# Fitting a nanobody to a helical face of a DUF5615 PIN-like protein

A largely helical surface that mixes aromatic and aliphatic side chains with charged and polar ones poses an awkward chemical problem. A binder has to cover the greasy parts closely while leaving the polar groups either a partner or access to water. The target here was such a case, a DUF5615 family PIN-like protein from Cyclobacteriaceae, and the binder was a nanobody. All structures and binding outcomes below were predicted by computation, and none came from an experiment.

Target sequence: MKILIDENLSWRIKKYFVNTIDEIKHVSDVKLLNSPDQDIWNWAKNHKYDILTKDTDFYFLSSFYGCPPKIIRLNVGNLSTNLIVEKIFINFDTIESFLNQKDDCYLDIF

Starting nanobody: EVQLVESGGGLVQAGGSLRLSCVASGITLEDHLIAWYRQPPGNERDWVATIFKQFKKYADSVKGRFTVSRDNAKNTLYLQMNSLEPEDTATYYCWDVETDIWGQGTLVTVSS

Computed backbone of the complex, before any changes:
């Protein structure tokens, strides 16, 4: 499982998943901070990462182009890093199943 | 000051069981993501298990044999190790991800 974290989520999330996610990067790690969503989407596709985000900007890219990359959206408000991490752990099995299936390209987590 | 102290290590025969403890001070374990790691002799530290709130995840090598749990009243994390094998021989550590604090470790030796 290879995850690219969008800029609307904190880079501090990475350390909580170093042992449960094979590769996890933040857009700041790959010089994509403040980049257009299309550039982030293309990078993820080319490097075989899936995208973790809080906003809807990738929904339209996913709807139009399909996957890869797959999109995981956290449909949450302004939560602390700790609460974001908890939300991901609550849904970890769902996320893992979603990333391994062939049919769906977009997962919305509430 | 945050401290984590592991205990419960010792010598055990293959097929046996041990329960390790990690007692925390300076943090409330329930609110922190805590991981168990082990370091076999002459090797790198390997991830064993993670606990956060009610959520638990295990390395494939220990799944079904090891169980992590927490006693909130004692601020103590446990690692129950069953069906032990010689390859489980290692120093076992607990680690608080948020503060980046490690315990000093407790040695487990599994004899054949």
């Amino acid at each position: 499982m290879k995850i690219l974290i969008d800029e609307n989520l904190s880079w501090r999330i990475k350390k909580y998943f170093v042992n449960t996610i094979d590769e996890i990067k933040h857009v700041s790690d790959v010089k994509l901070l403040n980049s257009p969503d299309q550039d982030i989407w293309n990078w993820a596709k080319n490097h075989k990462y899936d995208i973790l985000t809080k906003d809807t900007d990738f929904y339209f890219l996913s709807s139009f182009y399909g996957c890869p990359p797959k999109i995981i959206r956290l449909n949450v408000g302004n939560l602390s890093t700790n609460l974001i991490v908890e939300k991901i752990f609550i849904n970890f099995d769902t996320i893992e199943s979603f990333l391994n299936q062939k049919d769906d390209c977009y997962l919305d987590i509430f | 000051e945050v401290q984590l102290v592991e205990s419960g290590g010792g010598l055990v025969q293959a097929g046996g069981s041990l329960r390790l403890s990690c007692v925390a001070s300076g943090i409330t374990l329930e609110d922190h993501l805590i991981a168990w790691y082990r370091q076999p002799p002459g090797n790198e530290r390997d991830w064993v298990a993670t606990i956060f709130k009610q959520f638990k995840k295990y390395a494939d090598s220990v799944k079904g044999r090891f169980t992590v749990s927490r006693d909130n009243a004692k601020n103590t994390l446990y690692l129950q190790m069953n069906s032990l094998e010689p390859e489980d021989t290692a120093t076992y550590y607990c680690w608080d991800v948020e503060t980046d604090i490690w315990g000093q470790g407790t040695l487990v030796t599994v004899s054949s």

Residues are numbered sequentially along each chain, without an antibody numbering scheme. Every swap was made in the nanobody, and each candidate was compared with the baseline, the best design up to that point.

In the starting model, the nanobody's CDR2 laid F52, K53, F55 and K57 against the target's V85, E86, F89, I90, F92 and T20. L33 of CDR1 touched the target's Y16 and F89, while V97 of CDR3 met its K15 and Y16. The framework residues Y37 and W47 contacted the target's N19.

## The helix around F89 and its margins

With F52L in CDR2 and E98D in CDR3, predicted binding was weaker. F52 had rested on the target's V85, E86 and F89, and E98 had made a backbone hydrogen bond to its K15. The candidate could not be placed reliably, so its new contacts were unknown. Leucine offers less surface than phenylalanine and aspartate has less reach than glutamate, but the two effects could not be separated.

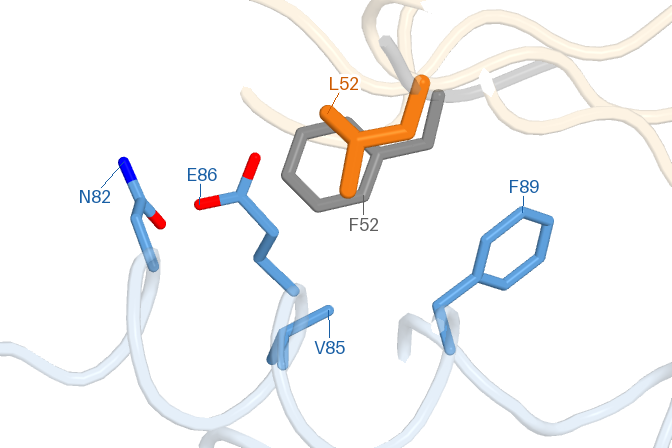
F52L beside the target's N82, V85, E86 and F89, with the old side chain gray, the new one orange and target residues blue. The close-ups each come from a single predicted structure, whose polar contacts are dashed; the description keeps to bonds found in a majority of the models.

The pair D31N and F52W also ranked worse. D31, in CDR1, had formed a backbone hydrogen bond to the target's N82, close to where F52 lay on the helix. No dependable pose emerged. The larger indole may have crowded the helix, although removing the charge at 31 could also have mattered.

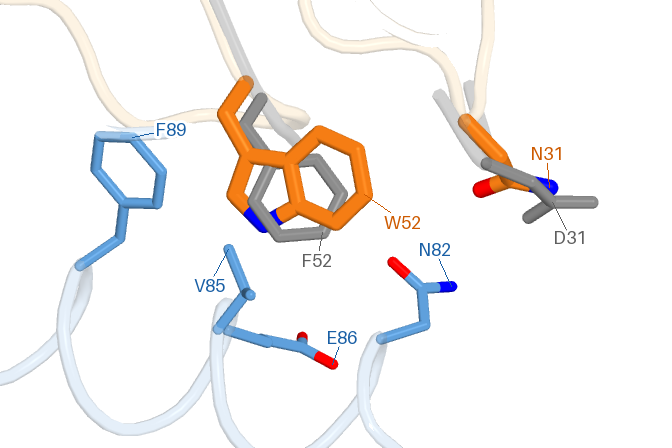
F52W and D31N with the target's N82, V85, E86 and F89.

T28S in CDR1 and K57I in CDR2 were together predicted to be beneficial, and became part of the baseline. Position 28 had no stable contact with the target before or after. K57 had lain against the target's T20 and F92, whereas I57 lay against T20 and F89. Nearby, F52 reached the target's N82, and K53 gained a hydrogen bond to N82 and a salt bridge with E86. A nonpolar side chain plausibly suited this aromatic neighborhood, though this candidate alone could not assign the gain to either swap.

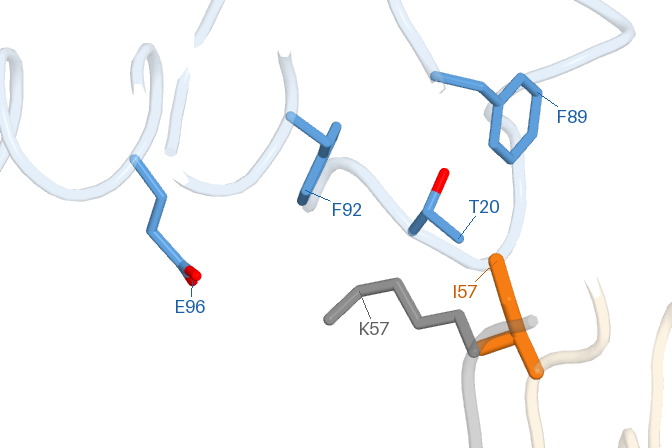
K57I among the target's T20, F89, F92 and E96.

## The K15 and Y16 edge

V97L, in CDR3, was disfavored by the calculation. Leucine touched the target's K15 and Y16 just as valine had, but contacts shifted elsewhere. W47 picked up the target's T20, F52 its Y16 and F55 its E86, while F52 left N82 and E86, and D31 lost its backbone bond to N82. The longer side chain may have nudged the nanobody into a poorer seat.

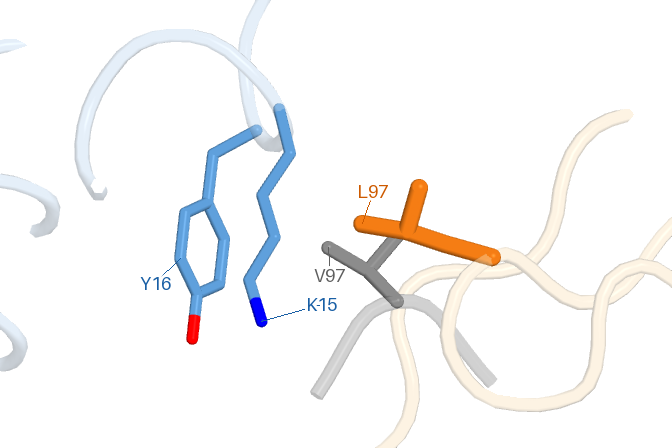
V97L next to the target's K15 and Y16.

Combining L33F with E98W made the nanobody far less likely to bind, by the model. L33 had contacted the target's Y16 and F89, and E98 had by then hydrogen-bonded to both the target's K15, through a backbone contact, and its Y16, against which it also packed. The variant had no trustworthy pose. Both swaps added bulk and one removed a carboxylate, so crowding or lost polar bonding could have been responsible.

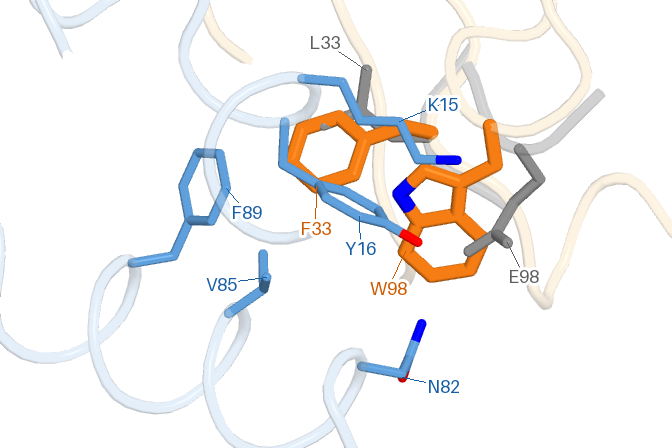
L33F and E98W, laid onto the baseline's pose, with the target's K15, Y16, N82, V85 and F89.

## CDR2 and the neighboring CDR1 contact

K53T with I57Q ranked far worse, and the model could not settle on a complex. K53 had bonded to the target's N82 and paired with its E86, an arrangement that short, neutral threonine could not be expected to reproduce. Glutamine also put a polar amide where I57 had covered the target's T20 and F89. Either loss might have been enough.

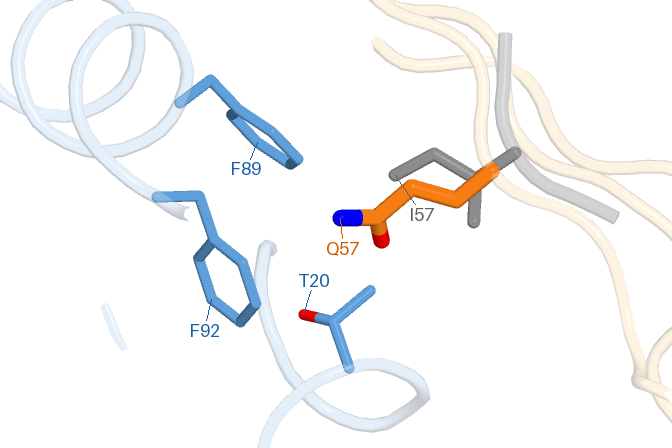
I57Q near the target's T20, F89 and F92.

K56P, in CDR2, gave stronger predicted binding and was carried forward. The lysine had no lasting target contact, and the proline only grazed the target's F89. Around it, T50 gained contact with F89, F52 with Y16, and W47 exchanged N19 for T20, while the hydrogen bonds from D31 and K53 to the target's N82 disappeared. Since proline restricts the backbone, the benefit probably came indirectly, from the shape of the segment carrying F55 and I57.

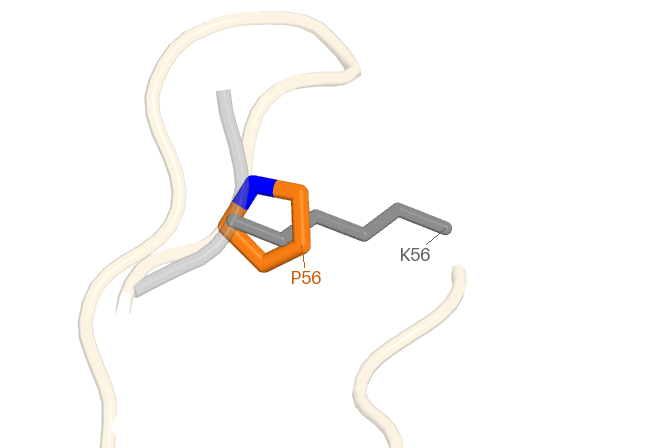
K56P, with the old binder laid onto the new pose and no target residue close enough to be drawn.

L33I was predicted to be strongly deleterious. Leucine had spanned the target's Y16 and F89, but isoleucine kept only Y16, and F52 lost its contact with the target's N82. These isomers are about equally hydrophobic, which pointed to shape: branching next to the backbone apparently left isoleucine unable to reach both rings.

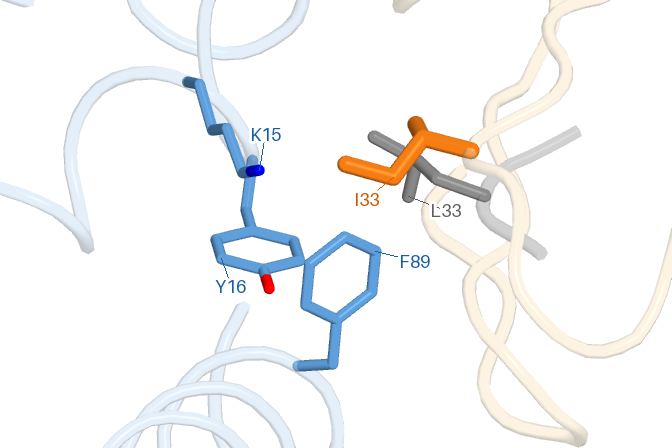
L33I with the target's K15, Y16 and F89.

The calculation heavily disfavored I51H, in CDR2. I51 had only brushed the target's F89, and the histidine variant gave no reliable pose. So marginal a contact did not explain the loss. A polar ring may instead have disturbed the nanobody's own packing just before F52.

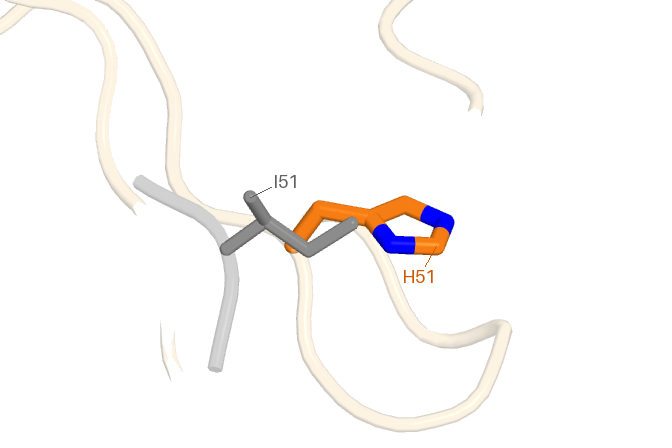
I51H, with no target residue near enough to be drawn.

Predicted binding was much weaker with I57V. In this baseline, I57 touched the target's T20, F89 and F92, and the valine variant could not be positioned with confidence. Valine keeps the branching and nonpolar character but lacks one carbon, suggesting that isoleucine's extra reach was needed to fill this spot.

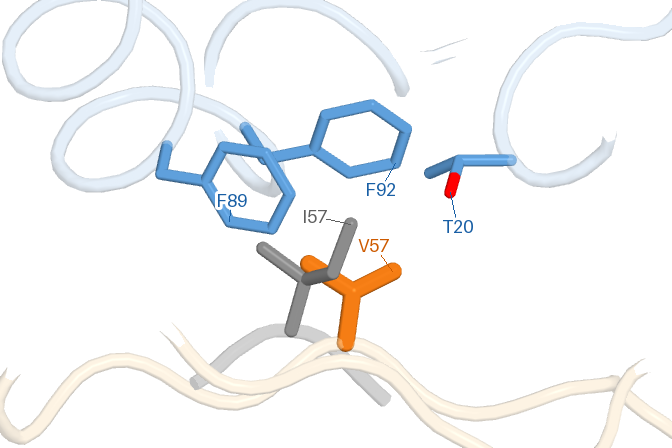
I57V beside the target's T20, F89 and F92.

F52L together with P56L ranked far below the baseline, again without a credible pose. F52 had stretched across the target's Y16, N82, V85, E86 and F89, while P56 sat at the fringe of F89. The candidate gave up both a broad aromatic surface and a backbone restraint, and their shares in the result were unknown.

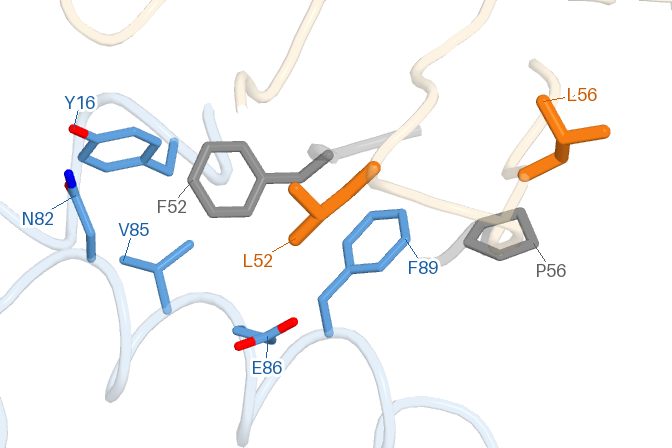
F52L and P56L with the target's Y16, N82, V85, E86 and F89.

## The rim, from K15 to E96

V97L, now made with P56 in place, was favored by the calculation and joined the baseline. Valine had by this stage kept only a glancing contact with the target's K15, whereas leucine packed against both K15 and Y16. W47 regained the target's N19, K53 regained its hydrogen bond to N82, and F55 gained F89, although F52 let go of N82.

The same swap had ranked worse earlier, and K56P was the only sequence difference between the two backgrounds. The proline had probably shifted the pose enough to open a gap that leucine could fill.

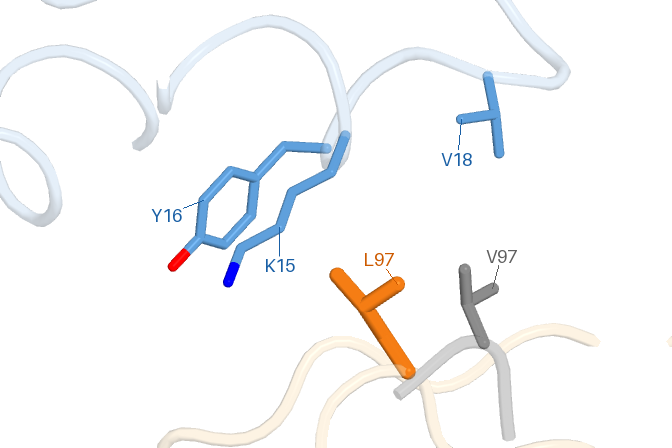
V97L with the target's K15, Y16 and V18.

I57K, a return to the starting residue, left the nanobody much less likely to bind, by the model. Lysine kept isoleucine's contacts with the target's T20, F89 and F92 and added a salt bridge to its D93, while E98 gained a hydrogen bond to its Y16. In the framework, however, Y37 stopped packing against the target's N19, and K63 lost a salt bridge to its E96. A presumably repulsive approach of D60 to E96 also vanished. The new ion pair evidently did not make up for the changed fit, and the result suggested that K57I had contributed to the earlier gain.

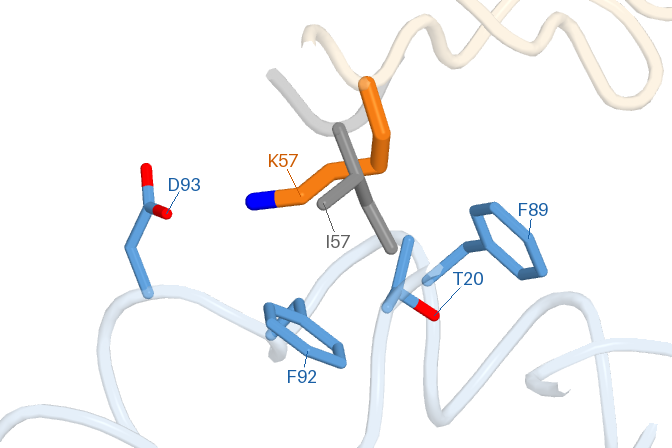
I57K among the target's T20, F89, F92 and D93.

## The aromatic patch of Y16, F89 and F92

With F52N, predicted binding fell sharply. Phenylalanine had covered the target's Y16, V85, E86 and F89, and the asparagine variant had no convincing pose. A small polar amide would be a poor cover for this largely nonpolar patch.

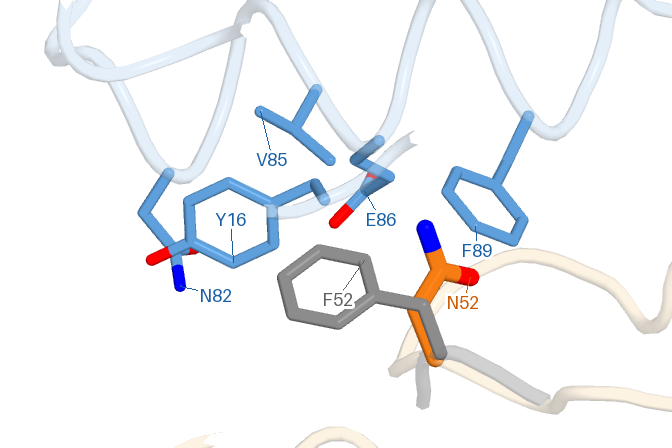
F52N, laid onto the baseline's pose, with the target's Y16, N82, V85, E86 and F89.

F52I likewise ranked far worse, with no secure placement from which to read new contacts. Isoleucine preserved hydrophobicity, so that property alone seemed insufficient. The flat ring and reach of phenylalanine were probably what let it span the target's Y16, V85, E86 and F89.

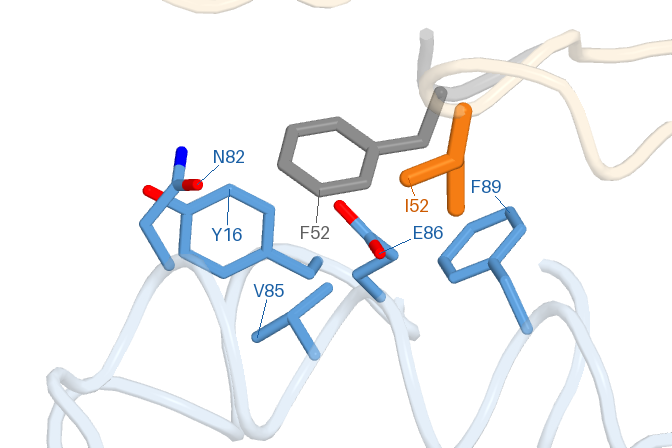
F52I, laid onto the baseline's pose, with the target's Y16, N82, V85, E86 and F89.

L33W was strongly disfavored by the calculation. Tryptophan retained leucine's contacts with the target's Y16 and F89 and added a hydrogen bond to the backbone of Y16, while F52 regained the target's N82. These contacts did not account for the outcome. Taken with L33I, it hinted at a site with little tolerance for a change in either shape or size.

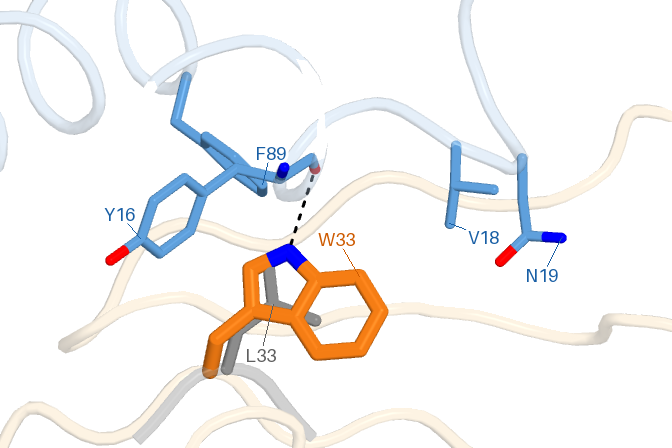
L33W beside the target's Y16, V18, N19 and F89.

For I57R, predicted binding was far weaker. Arginine touched the target's T20, F89 and F92, as isoleucine had, and formed salt bridges with its D93 and E96. The wider changes matched those with lysine: E98 bonded to the target's Y16, Y37 lost its packing on N19, and both D60 and K63 lost their interactions with E96. A long cation could reach the acidic rim, but apparently at the cost of a snug nonpolar fit.

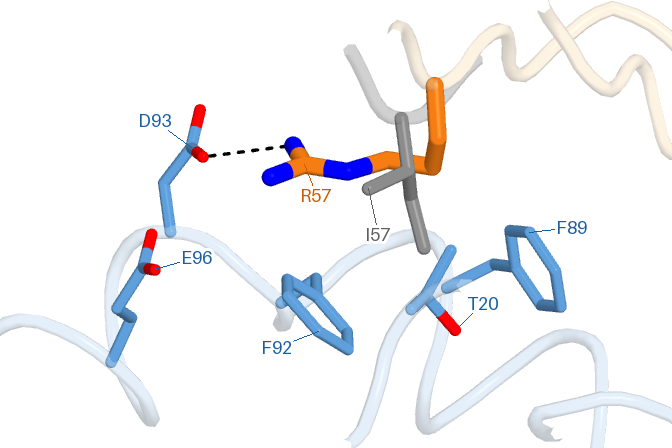
I57R among the target's T20, F89, F92, D93 and E96.

## What the site asks of a binder

The best design carried T28S, K56P, K57I and V97L. It ranked far better than the starting nanobody, and its interface was predicted with confidence.

Final nanobody: EVQLVESGGGLVQAGGSLRLSCVASGISLEDHLIAWYRQPPGNERDWVATIFKQFPIYADSVKGRFTVSRDNAKNTLYLQMNSLEPEDTATYYCWDLETDIWGQGTLVTVSS

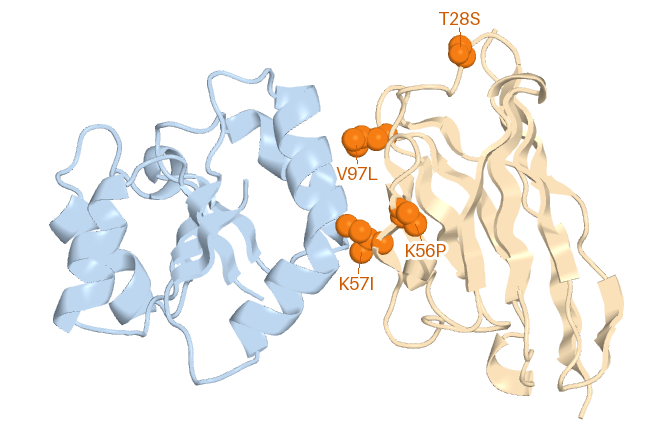
The whole final complex, with the target pale blue, the binder pale orange and the side chains that differ from the start as orange spheres.

The predictions favored close nonpolar coverage of the target's F89 and its neighbors. On the nanobody, that meant phenylalanine at 52 across Y16, V85, E86 and F89, leucine at 33 between Y16 and F89, and isoleucine at 57 against T20, F89 and F92. Proline at 56 and isoleucine at 51 seemed to matter through the nanobody's own structure, and leucine at 97 was favored against the target's K15 and Y16 only once the proline was present. T50, F55 and W47 added packing but were never varied, and T28S was never tested alone.

Polar contacts bordered this core, with the nanobody's K53 meeting the target's N82 and E86, Y37 meeting N19, and K63 meeting E96, though their separate contributions were not established. The predictions argued against smaller or polar residues at 52, isoleucine or tryptophan at 33, histidine at 51, and shorter or positively charged side chains at 57. At these core positions, an added hydrogen bond or salt bridge did not compensate for replacing a well-fitted nonpolar side chain.